Q: The target is ADP-ribosyl-(dinitrogen reductase) hydrolase from Massilia.

Target sequence: MITAAEIEQCFMNREGGLCVDTRAHHLTDPLTNWFVAKTDQNRVLKIMFVPVKDGVELKSAYEATVEICRIYNKYAKP

Starting antibody Fv, each chain numbered sequentially: VH: QVQLVQSGAEVKKPGSSVKVSCKASGGTSSNDVTSWVRQAPGQGLEWMGGIHPKYGLTNYAQKFQGRVTITADESTSTAYMELSSLRSEDTAVYYCARYDDRTYDDGMDVWGQGTTVTVSS VL: QSVLTQPPSVSEAPRQRVTISCSGSSSNIGGNEVNWYQQLPGKAPKLLIYYDDERASGVSDRFSGSKSGTSASLAISGLQSEDEADYYCAAFDDSRSSWVFGGGTQLTVL

A: Every structure and effect on binding here is a computational prediction, not a measurement.

Q: What does heavy G50N, in CDR-H2, do?

A: It is computed to be neutral, so the starting design remains the reference. Glycine only grazes target V66, whereas asparagine rests against it. Meanwhile, heavy H52 loses its contact with that valine, heavy N59 its hydrogen bond to the valine's backbone, and heavy Y55 its packing against target N73. Gain and losses may cancel.

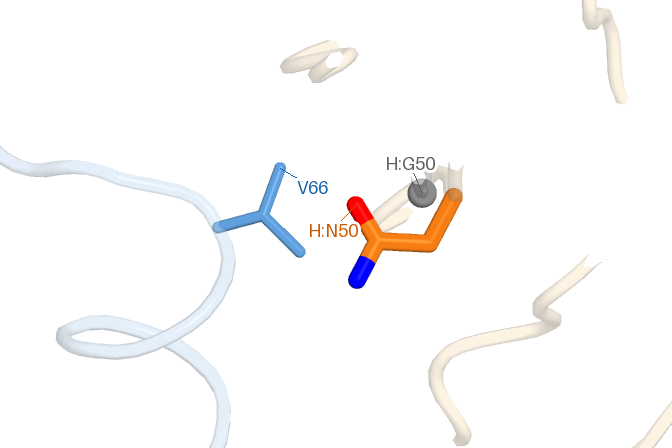
Heavy G50N beside target V66, with the old side chain gray, the new one orange and the target blue. In every panel, a dashed line is a polar contact in that particular model; the discussion ignores those that don't recur across predictions.

Q: What about heavy D105E/D106M, in CDR-H3?

A: The pair is computed to be strongly unfavorable. In the reference, heavy D105 hydrogen-bonds through its backbone to target K74, while heavy D106 forms a salt bridge with target R70 and a hydrogen bond with Y75. The variant cannot be placed reliably. Methionine's inability to replace those polar interactions is a plausible cause, though neither change is isolated.

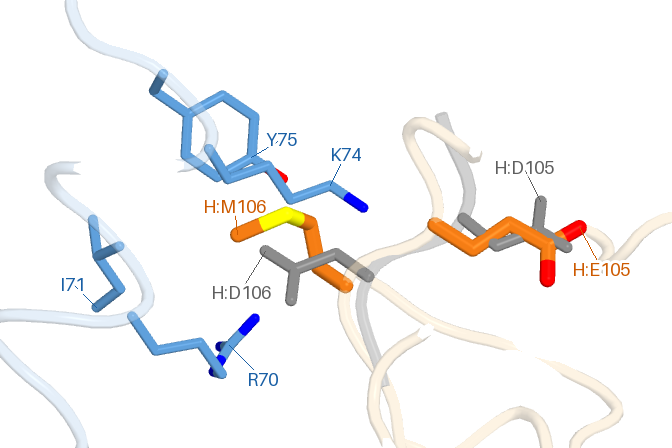
Heavy D105E/D106M overlaid on the reference pose, with target R70, I71, K74 and Y75.

Q: And heavy N31D/Y55G?

A: This too is computed to be strongly unfavorable, with no dependable pose. Heavy N31, in CDR-H1, touches target N73 in the reference. Heavy Y55, in CDR-H2, hydrogen-bonds to the same residue and covers target V36, V44 and C69. Glycine would leave that hydrophobic patch bare, although the added charge may also matter.

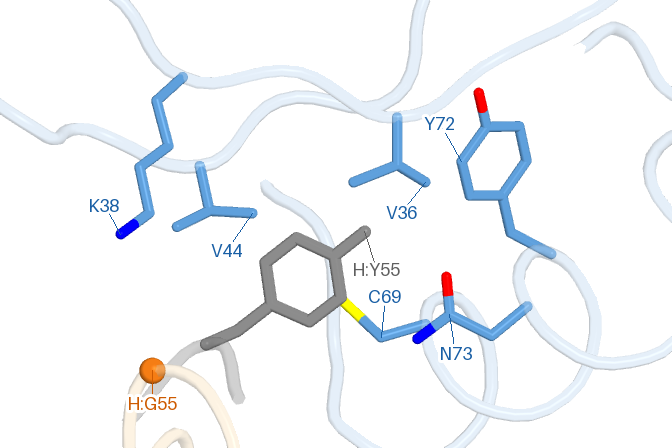
Heavy Y55G overlaid on the reference pose, with target V36, V44, C69 and N73.

Q: How does heavy Y104R/D105E fare?

A: This CDR-H3 pair is computed to be favorable and becomes the reference. The contacts do not explain why: heavy position 104 still only brushes target K74, and heavy 105 keeps its backbone hydrogen bond to that lysine. Neither change can take the credit alone.

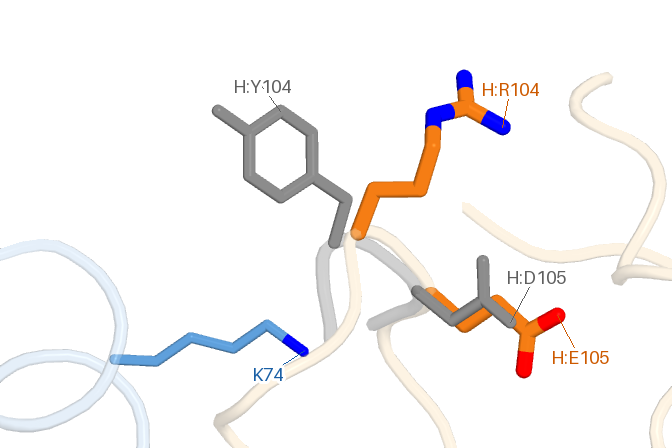
Heavy Y104R/D105E beside target K74.

Q: What happens with heavy V33I/Y55F/R104Y/E105D?

A: The combination is computed to be strongly unfavorable. Heavy I33, in CDR-H1, contacts target V66 and R70 as valine does, and heavy F55 keeps the hydrophobic patch while adding target K38. Heavy N31 now bonds to target N73 through its backbone instead, and heavy H52 leaves target V66. Undoing the previous step probably contributes, but the four effects cannot be separated.

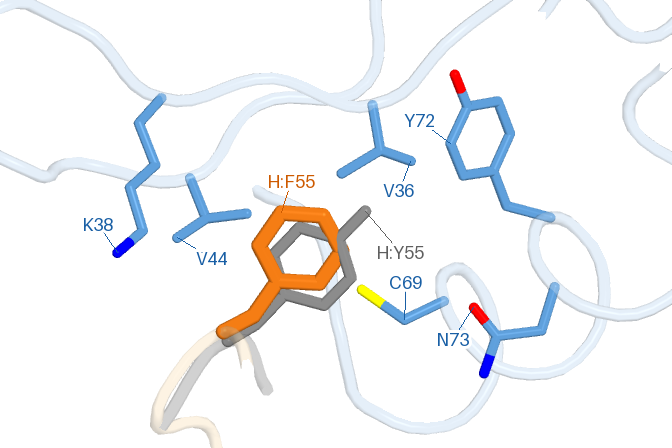
Heavy Y55F among target V36, K38, V44 and C69.

Q: And heavy G50S/L57S/D100I with light F92E?

A: Together they are computed to be strongly unfavorable. In the reference, heavy G50 skims target V66, heavy L57 lies against target V44, A64 and T65, the heavy D100 backbone bonds to target K74, and light F92 meets target E67. The binder shifts, and none of the replacements holds a stable contact. Lost hydrophobic bulk and repulsion between light E92 and target E67 are both plausible causes.

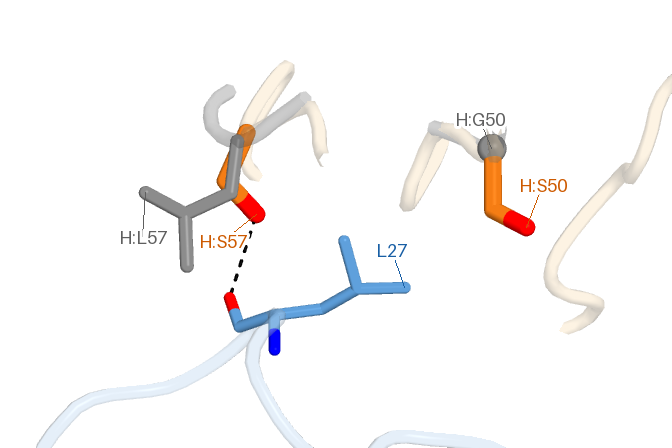
Heavy G50S/L57S, with the old binder overlaid on the new pose and target L27 drawn.

Q: What comes of heavy H52L/Y55G?

A: This step is computed to be unfavorable. Heavy L52 retains histidine's contacts with target V66 and C69 but not its hydrogen bond to N73, and heavy G55 gives up the hydrophobic patch. The pose moves, and heavy D100 and E105 lose their backbone bonds to target K74, suggesting that these CDR-H2 rings help position the whole binder.

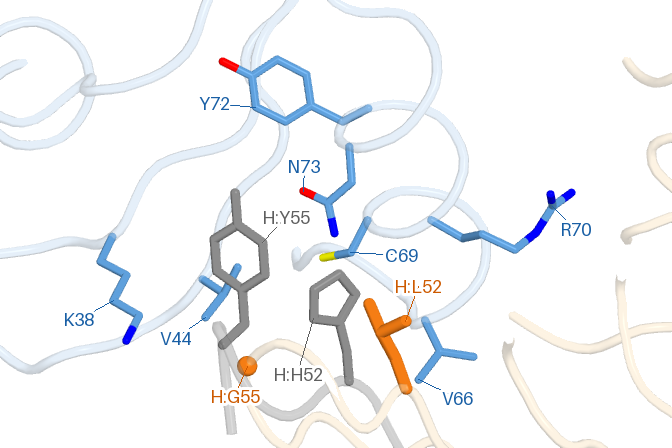
Heavy H52L/Y55G near target V44, V66, C69 and N73.

Q: How about heavy D101G, in CDR-H3?

A: It is computed to be unfavorable. Aspartate sits against target K74, which glycine hardly reaches, and heavy H52 and N59 lose interactions with target V66. The acid may complement the lysine's charge, or glycine may loosen the loop.

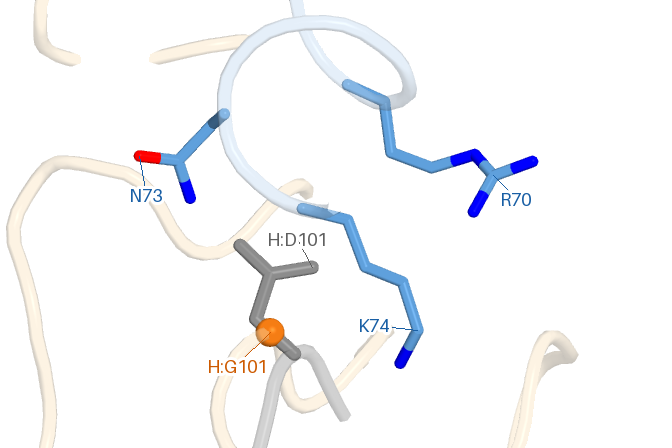
Heavy D101G near target R70, N73 and K74.

Q: What does heavy V33E do?

A: On its own, it is computed to be strongly unfavorable. Valine nestles against target V66 and R70, whereas the glutamate variant has no trustworthy pose. Despite the nearby arginine, this spot seems to suit compact, nonpolar packing, perhaps because burying a charge is costly.

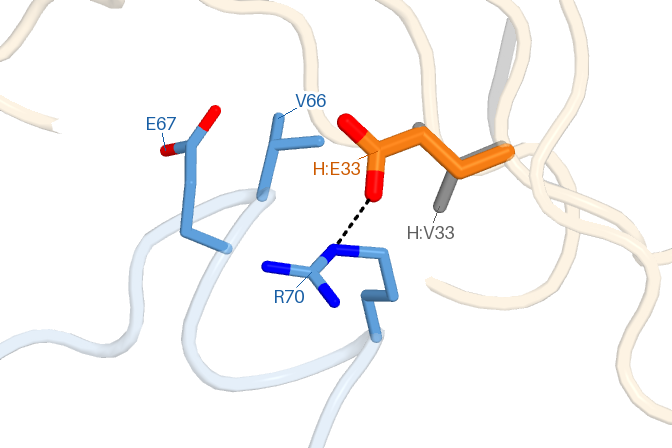
Heavy V33E with target V66, E67 and R70.

Q: And heavy Y55W?

A: Tryptophan is computed to be favorable and joins heavy R104 and E105 in the reference. It keeps tyrosine's contacts with target V36, V44 and C69 and extends to A37, K38 and Y72. It also hydrogen-bonds to target N73, while heavy H52 stops doing so. The larger ring probably covers this surface, where strands meet a helix, more completely.

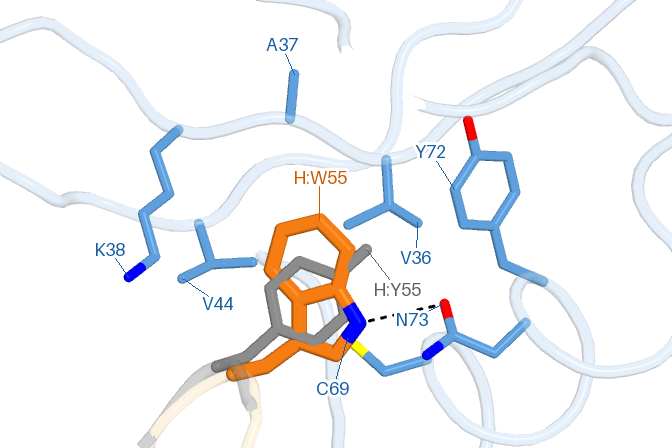
Heavy Y55W among target V36, A37, K38, V44, C69, Y72 and N73.

Q: What about heavy D106W?

A: Here tryptophan is computed to be unfavorable. It lies against target I71 and Y75 but forfeits aspartate's salt bridge to target R70 and hydrogen bond to Y75. As the earlier methionine variant also suggests, nonpolar contact seems a poor substitute for those interactions.

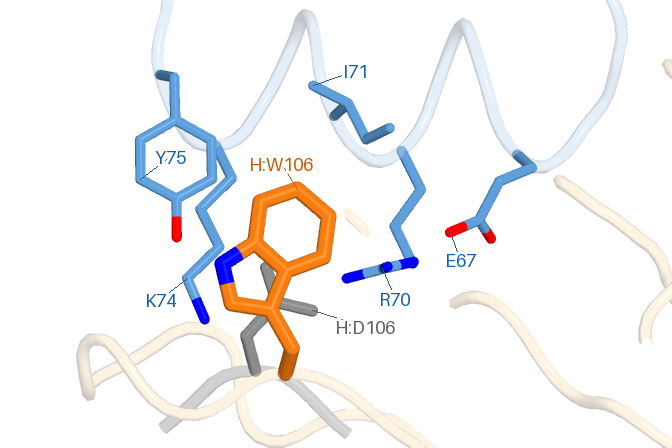
Heavy D106W with target R70, I71 and Y75.

Q: How does heavy W55Y/R104Y/E105D with light E33D turn out?

A: That set is computed to be strongly unfavorable. Heavy Y55 loses tryptophan's reach to target A37, K38 and Y72, while heavy 104 and 105 meet target K74 as before. Light position 33, in CDR-L1, has no lasting target contact either way. Reversing both accepted steps is the likeliest explanation.

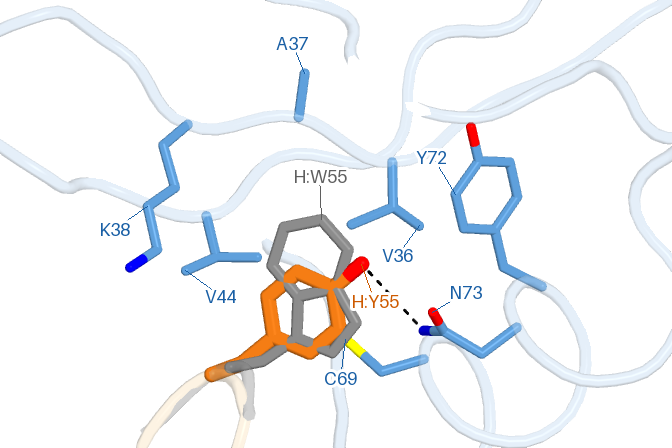
Heavy W55Y among target V36, A37, K38, V44 and Y72.

Q: And heavy R104D with light S97N?

A: The result is computed to be neutral, so the reference stands. Light N97, in CDR-L3, gains a contact with target T65 that serine lacks, while heavy H52 loses target V66. Heavy 104 stays at the fringe of target K74, and its positive charge appears dispensable.

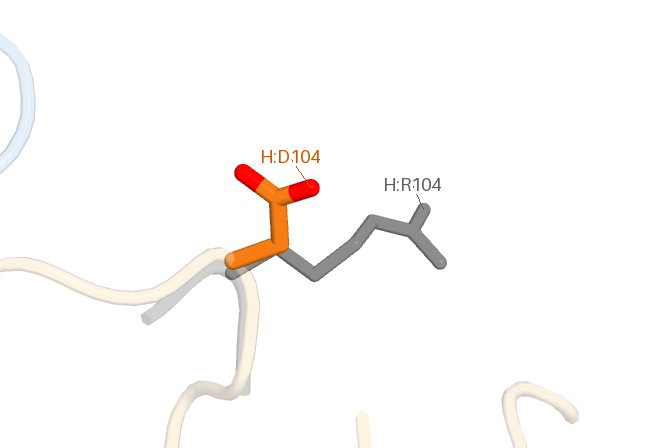
Heavy R104D, with no target residue near enough to draw.

Q: What about heavy K54G/Y99F/R104D with light S97N?

A: This combination is computed to be favorable and becomes the reference. Heavy G54, in CDR-H2, drops lysine's glancing contacts with target K38 and N73. Heavy F99, in CDR-H3, leans on target R70 as tyrosine does. Light N97 again reaches target T65, which heavy N59 releases, and heavy D104 remains peripheral. Comparison with the previous step points to heavy K54G/Y99F, without separating them. Less repulsion from target K38 is one possible reason.

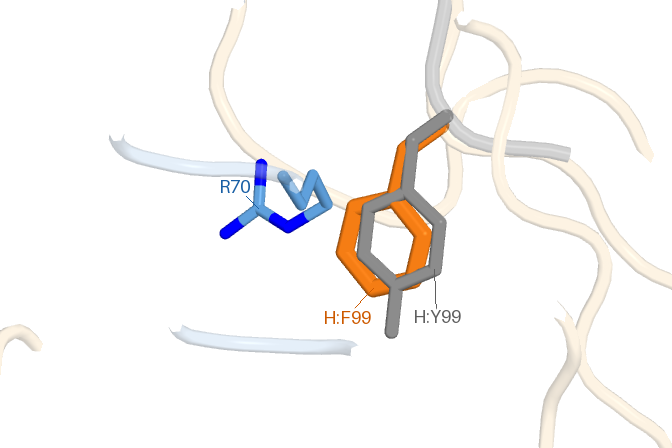
Heavy Y99F beside target R70.

Q: What does light F92L, in CDR-L3, do?

A: Leucine is computed to be unfavorable. It still touches target E67, but heavy L57 loses target V44 and A64, and heavy E105 its backbone bond to target K74, while heavy N31 and H52 gain contacts with target R70. The aromatic ring may help set the binder's angle.

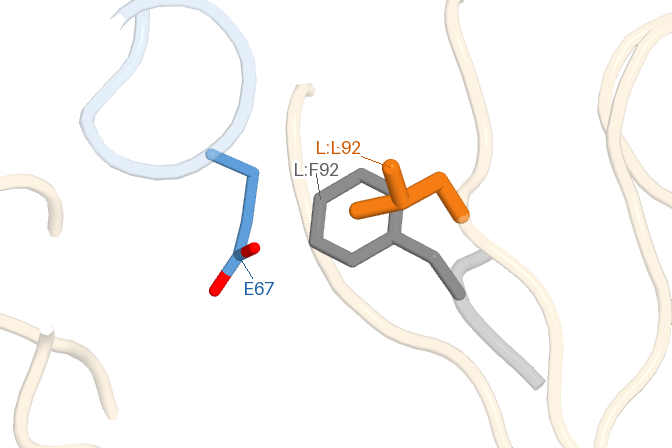
Light F92L beside target E67.

Q: Which design is best overall?

A: The one carrying heavy K54G/Y55W/Y99F/Y104D/D105E and light S97N. It is computed to be far more favorable than the start, with a confidently predicted interface.

Final design: VH: QVQLVQSGAEVKKPGSSVKVSCKASGGTSSNDVTSWVRQAPGQGLEWMGGIHPGWGLTNYAQKFQGRVTITADESTSTAYMELSSLRSEDTAVYYCARFDDRTDEDGMDVWGQGTTVTVSS VL: QSVLTQPPSVSEAPRQRVTISCSGSSSNIGGNEVNWYQQLPGKAPKLLIYYDDERASGVSDRFSGSKSGTSASLAISGLQSEDEADYYCAAFDDSRNSWVFGGGTQLTVL

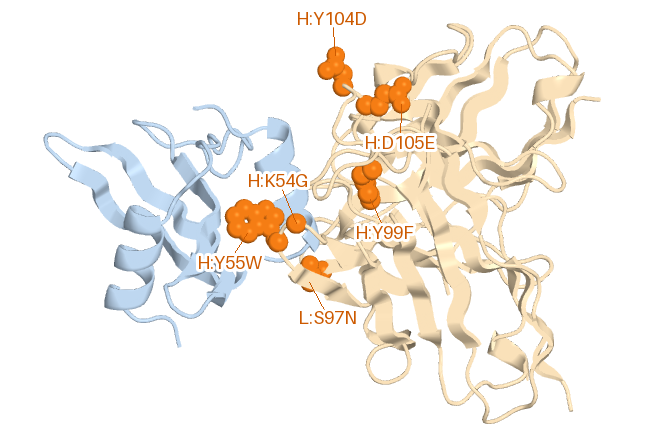
The final complex, with the target pale blue, the binder pale orange and side chains that differ from the start as orange spheres.

Q: What does this target want from a binder?

A: The predictions favor gripping the target helix around V66 to Y75 and the neighboring strands. That means a large aromatic, preferably tryptophan, at heavy 55, supported by heavy H52 and nonpolar heavy V33 and L57. Target R70 is best served by aspartate at heavy 106, with a ring at heavy 99 alongside. Target K74 takes backbone hydrogen bonds from heavy 100, 103 and 105, with aspartate preferred to glycine at heavy 101. Heavy N31 offers target N73 a polar partner, and aromatic light F92 and W99 meet target E67.

The predictions disfavor glutamate at heavy 33, hydrophobic replacements at heavy 106, leucine at light 92, and combinations that strip heavy 55 to glycine or restore heavy Y104 and D105.